# Side-chain swaps in a minibinder for an HpcH/HpaI aldolase

The target is an HpcH/HpaI aldolase/citrate lyase family protein from Enterobacteriaceae.

Target sequence: HSLGKNDWPLVIIRPRHAEMGRWLKAHYDLSAVDGFVLPKFTLSSLAEWWDIMGGTHLCMMPTLETEDVFDVVQMRELATRLVEHPCHDRIIALRIGGNDLMNVVSLRRPRDLTLYDSPMGYVIKMLVSVFGPRDFALTAPVCEHIDDHAVMARELALDMAHGLVGKTAIHPGQIEVIQNALMVTQGEHSDALRILNSTQAVFKSQGAMCEPATHRRWAAGILDRARFYGLQNEQSADGIRLLTVTQHH

Starting binder: MESLEEIFEEYRRSRRRRGLDPFEVDFETLPSPPNSSAIFIVMYFDPDGFEEDLREARELARDFVLRLRRR

A model of the two together, with the target as the first chain:
């Protein structure tokens, strides 16, 4: 059945503000555009964006980057309202605007540390705790250290541990690094399949609580990652990066 | 074959030739239908030349995914 070998990437436009989005809609055929990034998104801007986008096919990627984001009460309100709003089906992910958020507290990203070693570590944890239970996907903030792959790798590991589903790249060299980090390990994939397919393996951790039912959401997420990012393999013709690391032993 | 960096820089050069800001292009890595892990450009387009920018962006995004899938 699947025309699903249509692997065309999404092309999403970031207008500077809602007025620009409205102008684009009024003046151009947007049939080849898949969605808008909504900068500086707040609950108070939702109505204007929906007036522009509700009658279209466009998906939405709101960016959480205003001072409201530091207030858990306001984020709970936003999450609740988004769940109840018709835009809910259009939101493919929420972005975290790390640079704008750091600027709100008069900081900049640490040179040799991850963003998690800054107040953004709290913010990201809070956002996951608010939006994750409501099934929103969150993507990770930009890592500005284009030349420091070690910091990037450490930050990516933390991004994944916090359940973030992707990451913004500002340089093409970051894309492969991000995608490789998001690939699913063989062990994770095997565990996820066992959890989802087990009808009786509920007690495989005998002596300790067996928890297939508890881990089904995790396992489903792993299979989604494997579908989109692939599995880490032993090697391939283009696995030179992995082979190079191995050869240094 | 072109590296990802070369593809991105060719896009930036095209924007500069048209008098557009070559640095208002981002990528986003996320799981996205249909079955693509490639991230797509978060761009502000200048109103002048929007249709050409969109066509070029889609072509570059397609070449980008094809390059990634051949790895």
């Amino acid at each position: 059945h699947s025309l699903g070998k249509n692997d065309w990437p999404l092309v999403i436009i970031r207008p500077r503000h809602a007025e620009m989005g409205r102008w684009l809609k009024a003046h151009y055929d947007l049939s080849a555009v898949d969605g808008f990034v909504l900068p500086k998104f707040t609950l108070s801007s939702l109505a204007e964006w929906w007036d522009i986008m509700g009658g279209t096919h466009l998906c939405m990627m709101p960016t959480l980057e205003t001072e409201d984001v530091f207030d858990v009460v306001q984020m709970r309100e936003l999450a609740t309202r988004l769940v109840e709003h018709p835009c809910h089906d259009r939101i493919i992910a929420l972005r975290i605007g790390g640079n704008d958020l750091m600027n709100v507290v008069s900081l900049r990203r640490p040179r040799d540390l991850t963003l998690y070693d800054s107040p953004m570590g709290y913010v990201i944890k809070m956002l996951v705790s608010v939006f994750g239970p409501r099934d929103f996907a969150l993507t990770a903030p930009v890592c500005e250290h284009i030349d420091d792959h070690a910091v990037m790798a450490r930050e990516l590991a933390l991004d994944m541990a916090h359940g973030l589903v992707g990451k913004t790249a500002i340089h093409p060299g970051q894309i492969e690094v991000i995608q490789n980090a998001l690939m699913v390990t063989q062990g994770e994939h095997s565990d996820a399949l066992r959890i989802l397919n087990s009808t009786q393996a509920v007690f495989k951790s005998q002596g300790a609580m067996c928890e297939p039912a508890t881990h089904r959401r995790w396992a489903a997420g792993i299979l989604d990652r494997a579908r989109f990012y692939g599995l880490q393999n032993e090697q391939s013709a283009d696995g030179i990066r992995l082979l190079t690391v191995t050869q240094h032993h | 074959m072109e590296s990802l960096e070369e593809i991105f820089e060719e896009y930036r050069r095209s924007r500069r030739r048209r008098g557009l800001d070559p640095f208002e292009v981002d990528f986003e890595t996320l799981p996205s239908p249909p079955n693509s892990s490639a991230i797509f450009i978060v761009m502000y387009f200048d109103p002048d030349g929007f249709e050409e920018d969109l066509r070029e962006a889609r072509e570059l995004a397609r070449d980008f995914v094809l390059r990634l899938r051949r790895r």

All structures and binding outcomes here are computed predictions, not measurements.

## 1. P33S+M43F

How do the loop swaps P33S+M43F affect the starting binder, our first template?

Prediction: Binding is expected to stay about the same, so the template stands. Proline and serine at binder position 33 both only graze the target. F43 loses the backbone hydrogen bond that M43 makes to target R14, at no evident net cost.

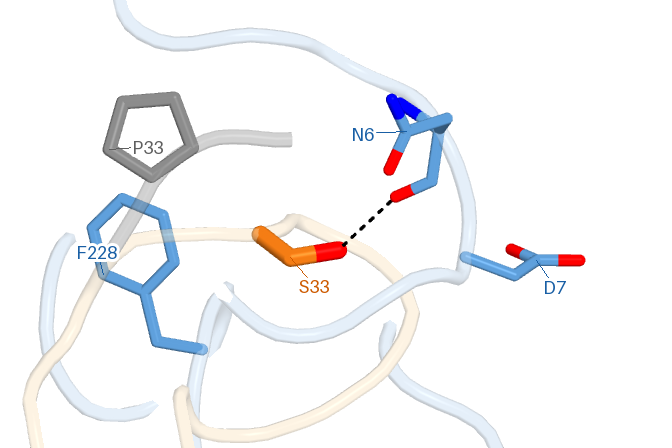
P33S near target N6, D7 and F228, with the old side chain gray, the new one orange and target residues blue. Here and below, any dashes link polar atoms that lie close in one sampled model; the text counts only contacts that most of the models share.

## 2. I41M+A61E

What follows from I41M+A61E, in the binder's second strand and second helix?

Prediction: The mutant is predicted to bind worse and cannot be placed reliably. In the template, I41 pairs its backbone with target I12, and A61 rests against target P9. A larger, charged glutamate may fit poorly there, but either swap could be responsible.

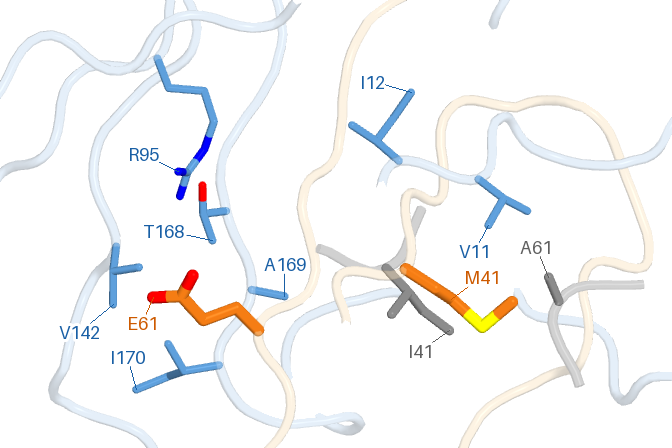
I41M+A61E, with target V11, I12, R95 and T168.

## 3. R12G+L30P

What does R12G+L30P do, in the first helix and the loop after the first strand?

Prediction: The pair is predicted to boost binding and becomes the template. Binder position 12 has no lasting target contact before or after. Position 30 trades a backbone hydrogen bond to target Y229 for proline packing against target F228. The pose also shifts, bringing binder F23 against target H171 and P172, so the source of the gain is uncertain.

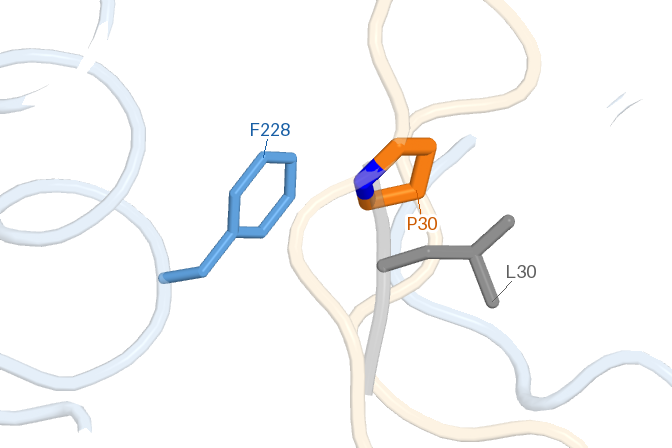
L30P beside target F228, with the old binder overlaid on the new pose.

## 4. F27Y

What happens when F27Y adds a hydroxyl to the first strand?

Prediction: This swap is predicted to diminish binding. The pose shifts, and tyrosine keeps the backbone bond to target K167 and the packing with I175, I178 and Q179, but loses contact with A169. This largely nonpolar patch may favor a ring without a polar tip.

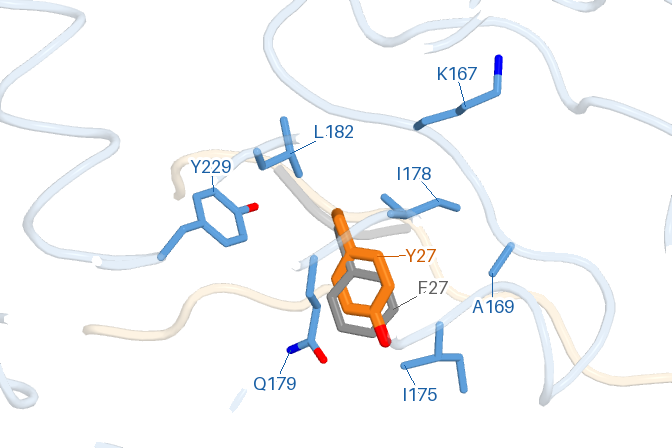
F27Y among target K167, A169, I175, I178 and Q179.

## 5. E51N+A57F

How does the second helix take E51N+A57F?

Prediction: The mutant is predicted to bind worse, with no dependable pose. Binder E51 originally lies against target Y28, while A57 just brushes target V11. Asparagine may be too short or phenylalanine too bulky; this pair cannot tell us which.

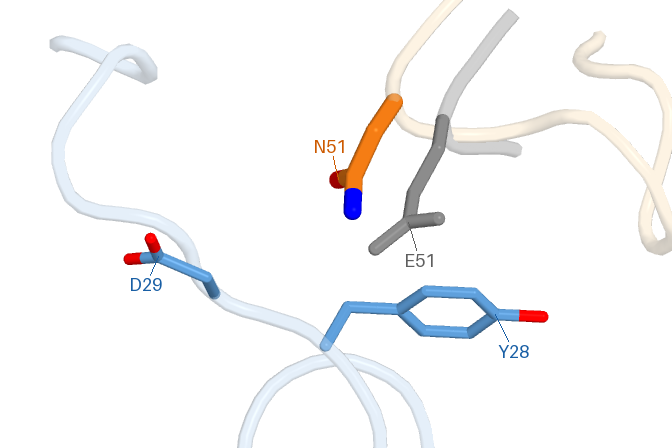
E51N beside target Y28 and D29.

## 6. T29L+P47A

What comes of T29L in the first strand together with P47A in a loop?

Prediction: Binding is predicted to be far worse, and the mutant's placement is uncertain. In the template, T29 pairs its backbone with target V165 and touches D224, R225 and F228. Binder P47 meets target W23 and hydrogen-bonds through its backbone to target Y28. Losing strand-favoring threonine or rigid proline could unsettle these contacts.

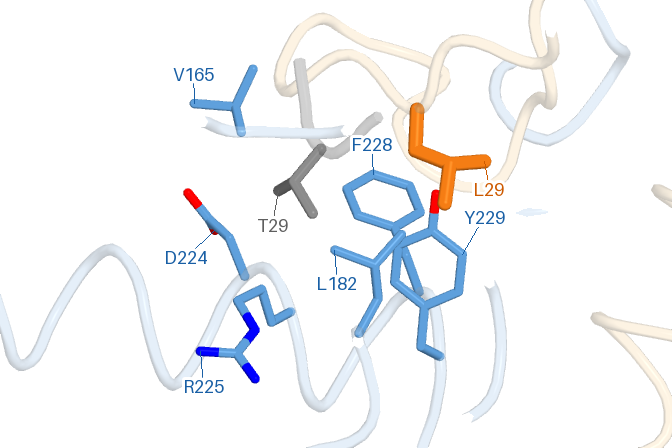
T29L near target V165, D224, R225 and F228, with the mutant overlaid on the template's pose.

## 7. P30M

How does the loop after the first strand respond to P30M?

Prediction: The mutant is predicted to bind far better and is the new template. Where proline touches target F228, methionine reaches target A93, T139 and V165, and the backbone bond to Y229 returns. The pose shifts, restoring the pairing of binder F27 with target A169. A long, flexible, nonpolar chain plausibly fills a pocket that neither proline nor the original branched leucine occupies.

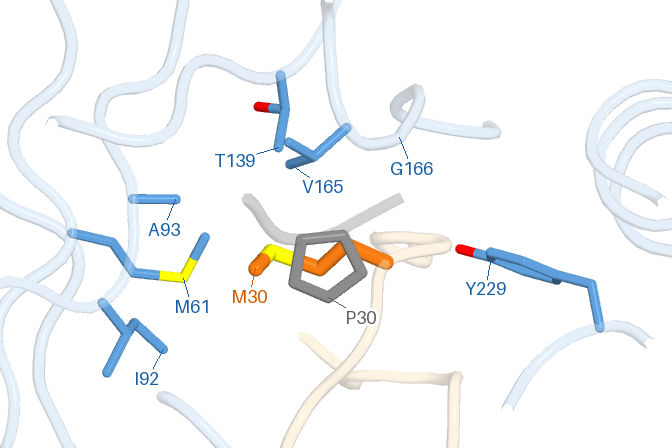
P30M among target A93, T139, V165 and Y229, with the old binder overlaid on the new pose.

## 8. P33R+R70A

What is the effect of P33R+R70A, in that same loop and late in the second helix?

Prediction: These swaps are predicted to boost binding, and both enter the template. Binder P33 leans on target F228, whereas R33 lies along target N6 and L10, hydrogen-bonds to the W8 backbone and forms a salt bridge with D34. Binder position 70 has no persistent contact either way. Arginine's reach and charge, which the earlier serine lacks, probably explain the gain, though neither swap is tested alone.

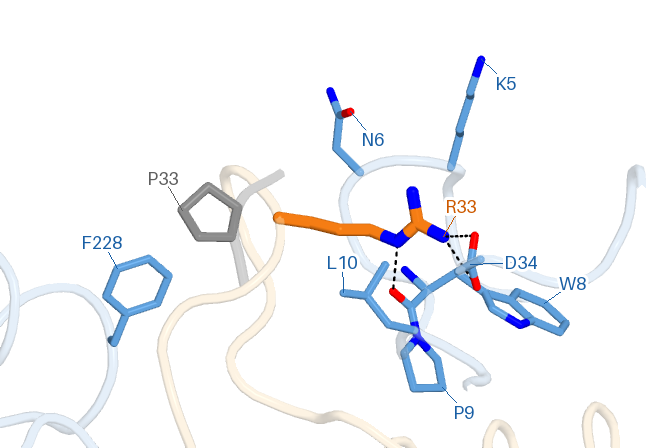
P33R with target N6, W8, L10, D34 and F228.

## 9. F27Y+R69A

How does the binder fare with F27Y+R69A, in the first strand and second helix?

Prediction: It is predicted to bind far worse. Y27 keeps the backbone bond to target A169 and adds a hydrogen bond to Q179, but A69 gives up arginine's salt bridge with target D7. That lost charge pair may compound the penalty seen earlier for tyrosine.

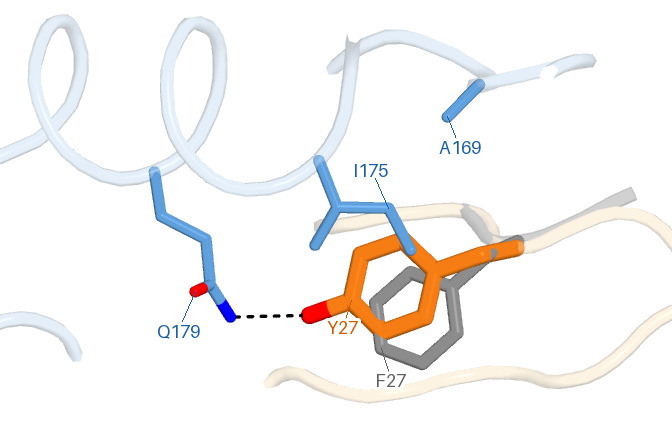
F27Y beside target A169, I175 and Q179.

## 10. S32V+S37P

What if S32V+S37P replaces two serines in the loop between the strands?

Prediction: The pair is predicted to diminish binding. Valine touches target L10 just as serine does. Position 37 moves from target F228 and Y229 to Q179, and binder E28 loses its hold on target K167. Proline may reshape the loop unfavorably, although valine could contribute.

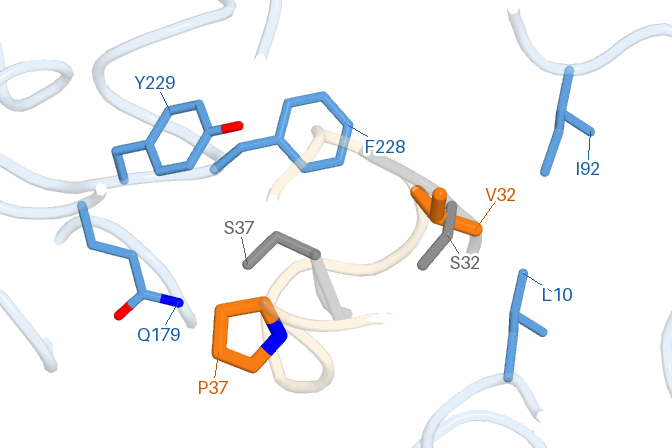
S32V+S37P with target L10, Q179, F228 and Y229.

## 11. T29I+F40L

What results from T29I+F40L, one swap in each strand?

Prediction: Worse binding is predicted. Both positions keep their backbone bonds, 29 to target K167 and 40 to target L10 and I12. Isoleucine, however, gains target I175 while losing threonine's contacts with Q179, L182 and Y229. Small, polar threonine may suit this mixed surface better, but F40L clouds the comparison.

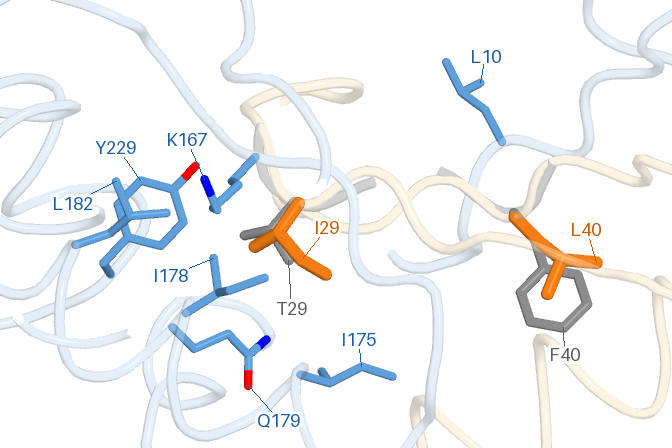
T29I+F40L with target L10, K167, I175, Q179, L182 and Y229.

## 12. F40L+L66E

What does F40L+L66E do, with its second swap in the second helix?

Prediction: This mutant is predicted to bind far worse. L40 again preserves the strand pairing, so its own contacts reveal no defect. Binder L66 covers target H1 and L3, whereas glutamate only skims L3. Trading nonpolar packing for a charge is a plausible cost, though not an isolated one.

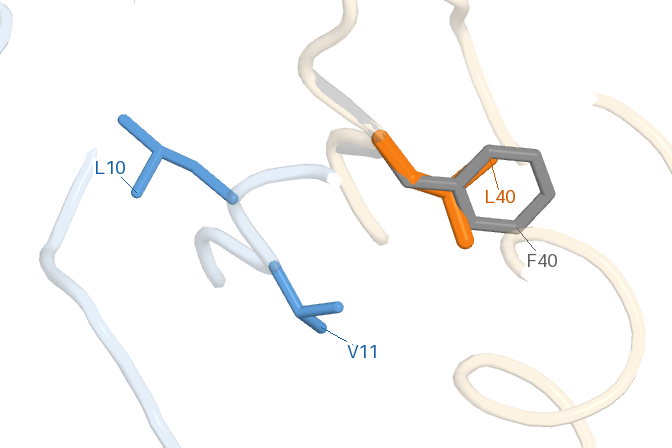
F40L beside target L10 and V11.

## 13. L4F+F27Y

How does L4F+F27Y, in the first helix and first strand, compare with the template?

Prediction: The swaps are predicted to diminish binding. F4 touches target I175 as leucine does, and Y27 again hydrogen-bonds to target Q179. Nearby, binder E28 loses its salt bridge with target R95, and binder T29 its backbone bond to target K167. Added bulk around target I175 may displace the strand.

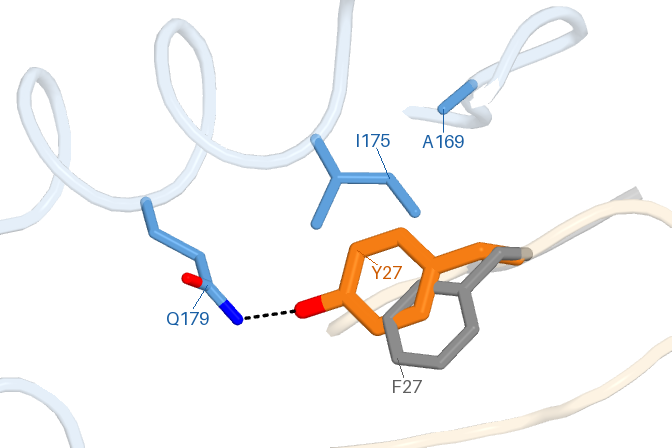
F27Y next to target A169, I175 and Q179.

## 14. F50V

What happens with F50V in the second helix?

Prediction: This single swap is predicted to diminish binding greatly. Phenylalanine spans target I13, L24, Y28 and L30, while valine reaches only L24 and Y28. The smaller side chain probably leaves this hydrophobic hollow underfilled, and β-branched residues also suit helices poorly.

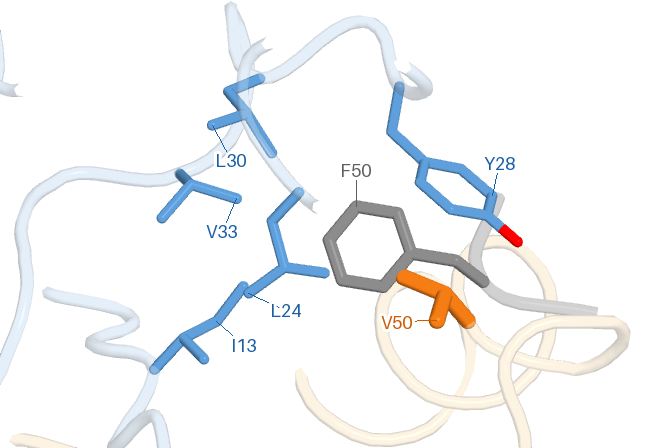
F50V among target I13, L24, Y28 and L30.

## 15. F27Y+F45I

What comes of combining F27Y with the loop swap F45I?

Prediction: The mutant is predicted to bind far worse. Binder F45 nestles against target I13, M20 and L24, but isoleucine only grazes I13 and M20. Y27 adds contacts with target A169, H171 and P172, while binder D26 loses target T168 and I170. Both swaps may contribute, with the ring at 45 likely filling space that isoleucine cannot.

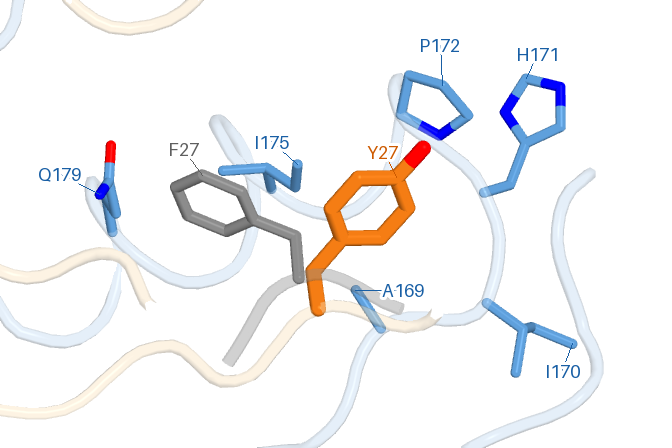
F27Y with target A169, H171, P172 and I175.

## 16. N35L

How does N35L affect the loop between the strands?

Prediction: Far worse binding is predicted, so the template is kept. Asparagine makes a backbone hydrogen bond with target N6 and touches D7. Leucine loses both interactions and only brushes target N6, W8 and F228. Asparagine may support a loop shape, beside a polar stretch of the target, that leucine disfavors.

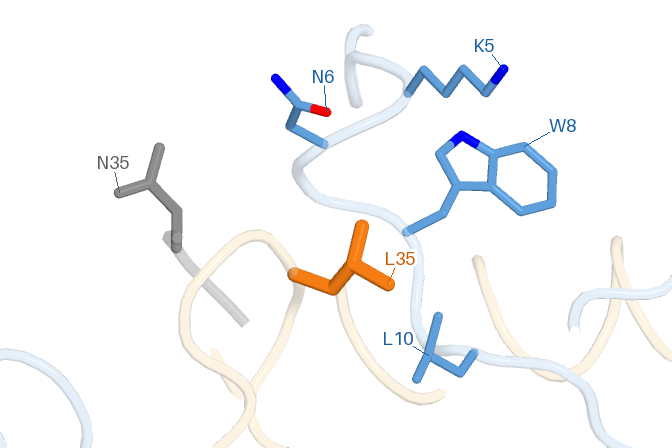
N35L near target K5, N6, W8 and L10, with the old binder overlaid on the new pose.

## What this target wants from a binder

The best design is mutant 8, which differs from the start by R12G+L30M+P33R+R70A. It is predicted to bind far better than the starting binder, with a confidently modelled interface.

Final binder: MESLEEIFEEYGRSRRRRGLDPFEVDFETMPSRPNSSAIFIVMYFDPDGFEEDLREARELARDFVLRLRAR

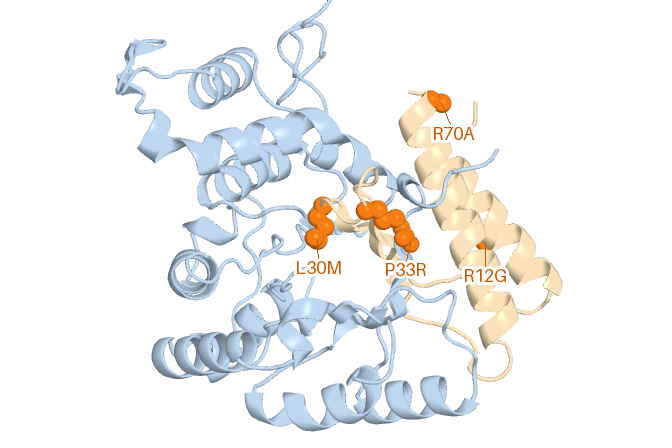
The whole final complex, with the target pale blue, the binder pale orange and side chains changed from the start as orange spheres.

The predictions favor two binder strands paired with the target's backbone: F27 and T29 with target A169 and K167, and A38, F40 and V42 with target L10, I12 and R14. Between them, binder E28 forms a salt bridge with target R95.

Single swaps give the clearest guidance. They favor flexible, nonpolar methionine at binder position 30 against target A93, T139 and V165; a large aromatic at 50 against target I13, L24, Y28 and L30; asparagine at 35 beside target N6 and D7; and phenylalanine at 27 against target I175.

Paired swaps suggest, less firmly, arginines at binder positions 33 and 69 for target D34 and D7, threonine at 29, an aromatic ring at 45 and leucine at 66.

The predictions argue against shrinking the aromatic anchors, putting leucine at 35 or placing glutamate on the nonpolar contacts at 61 and 66. They also disfavor tyrosine at 27: every mutant carrying it is predicted to bind worse, even when it gains a hydrogen bond.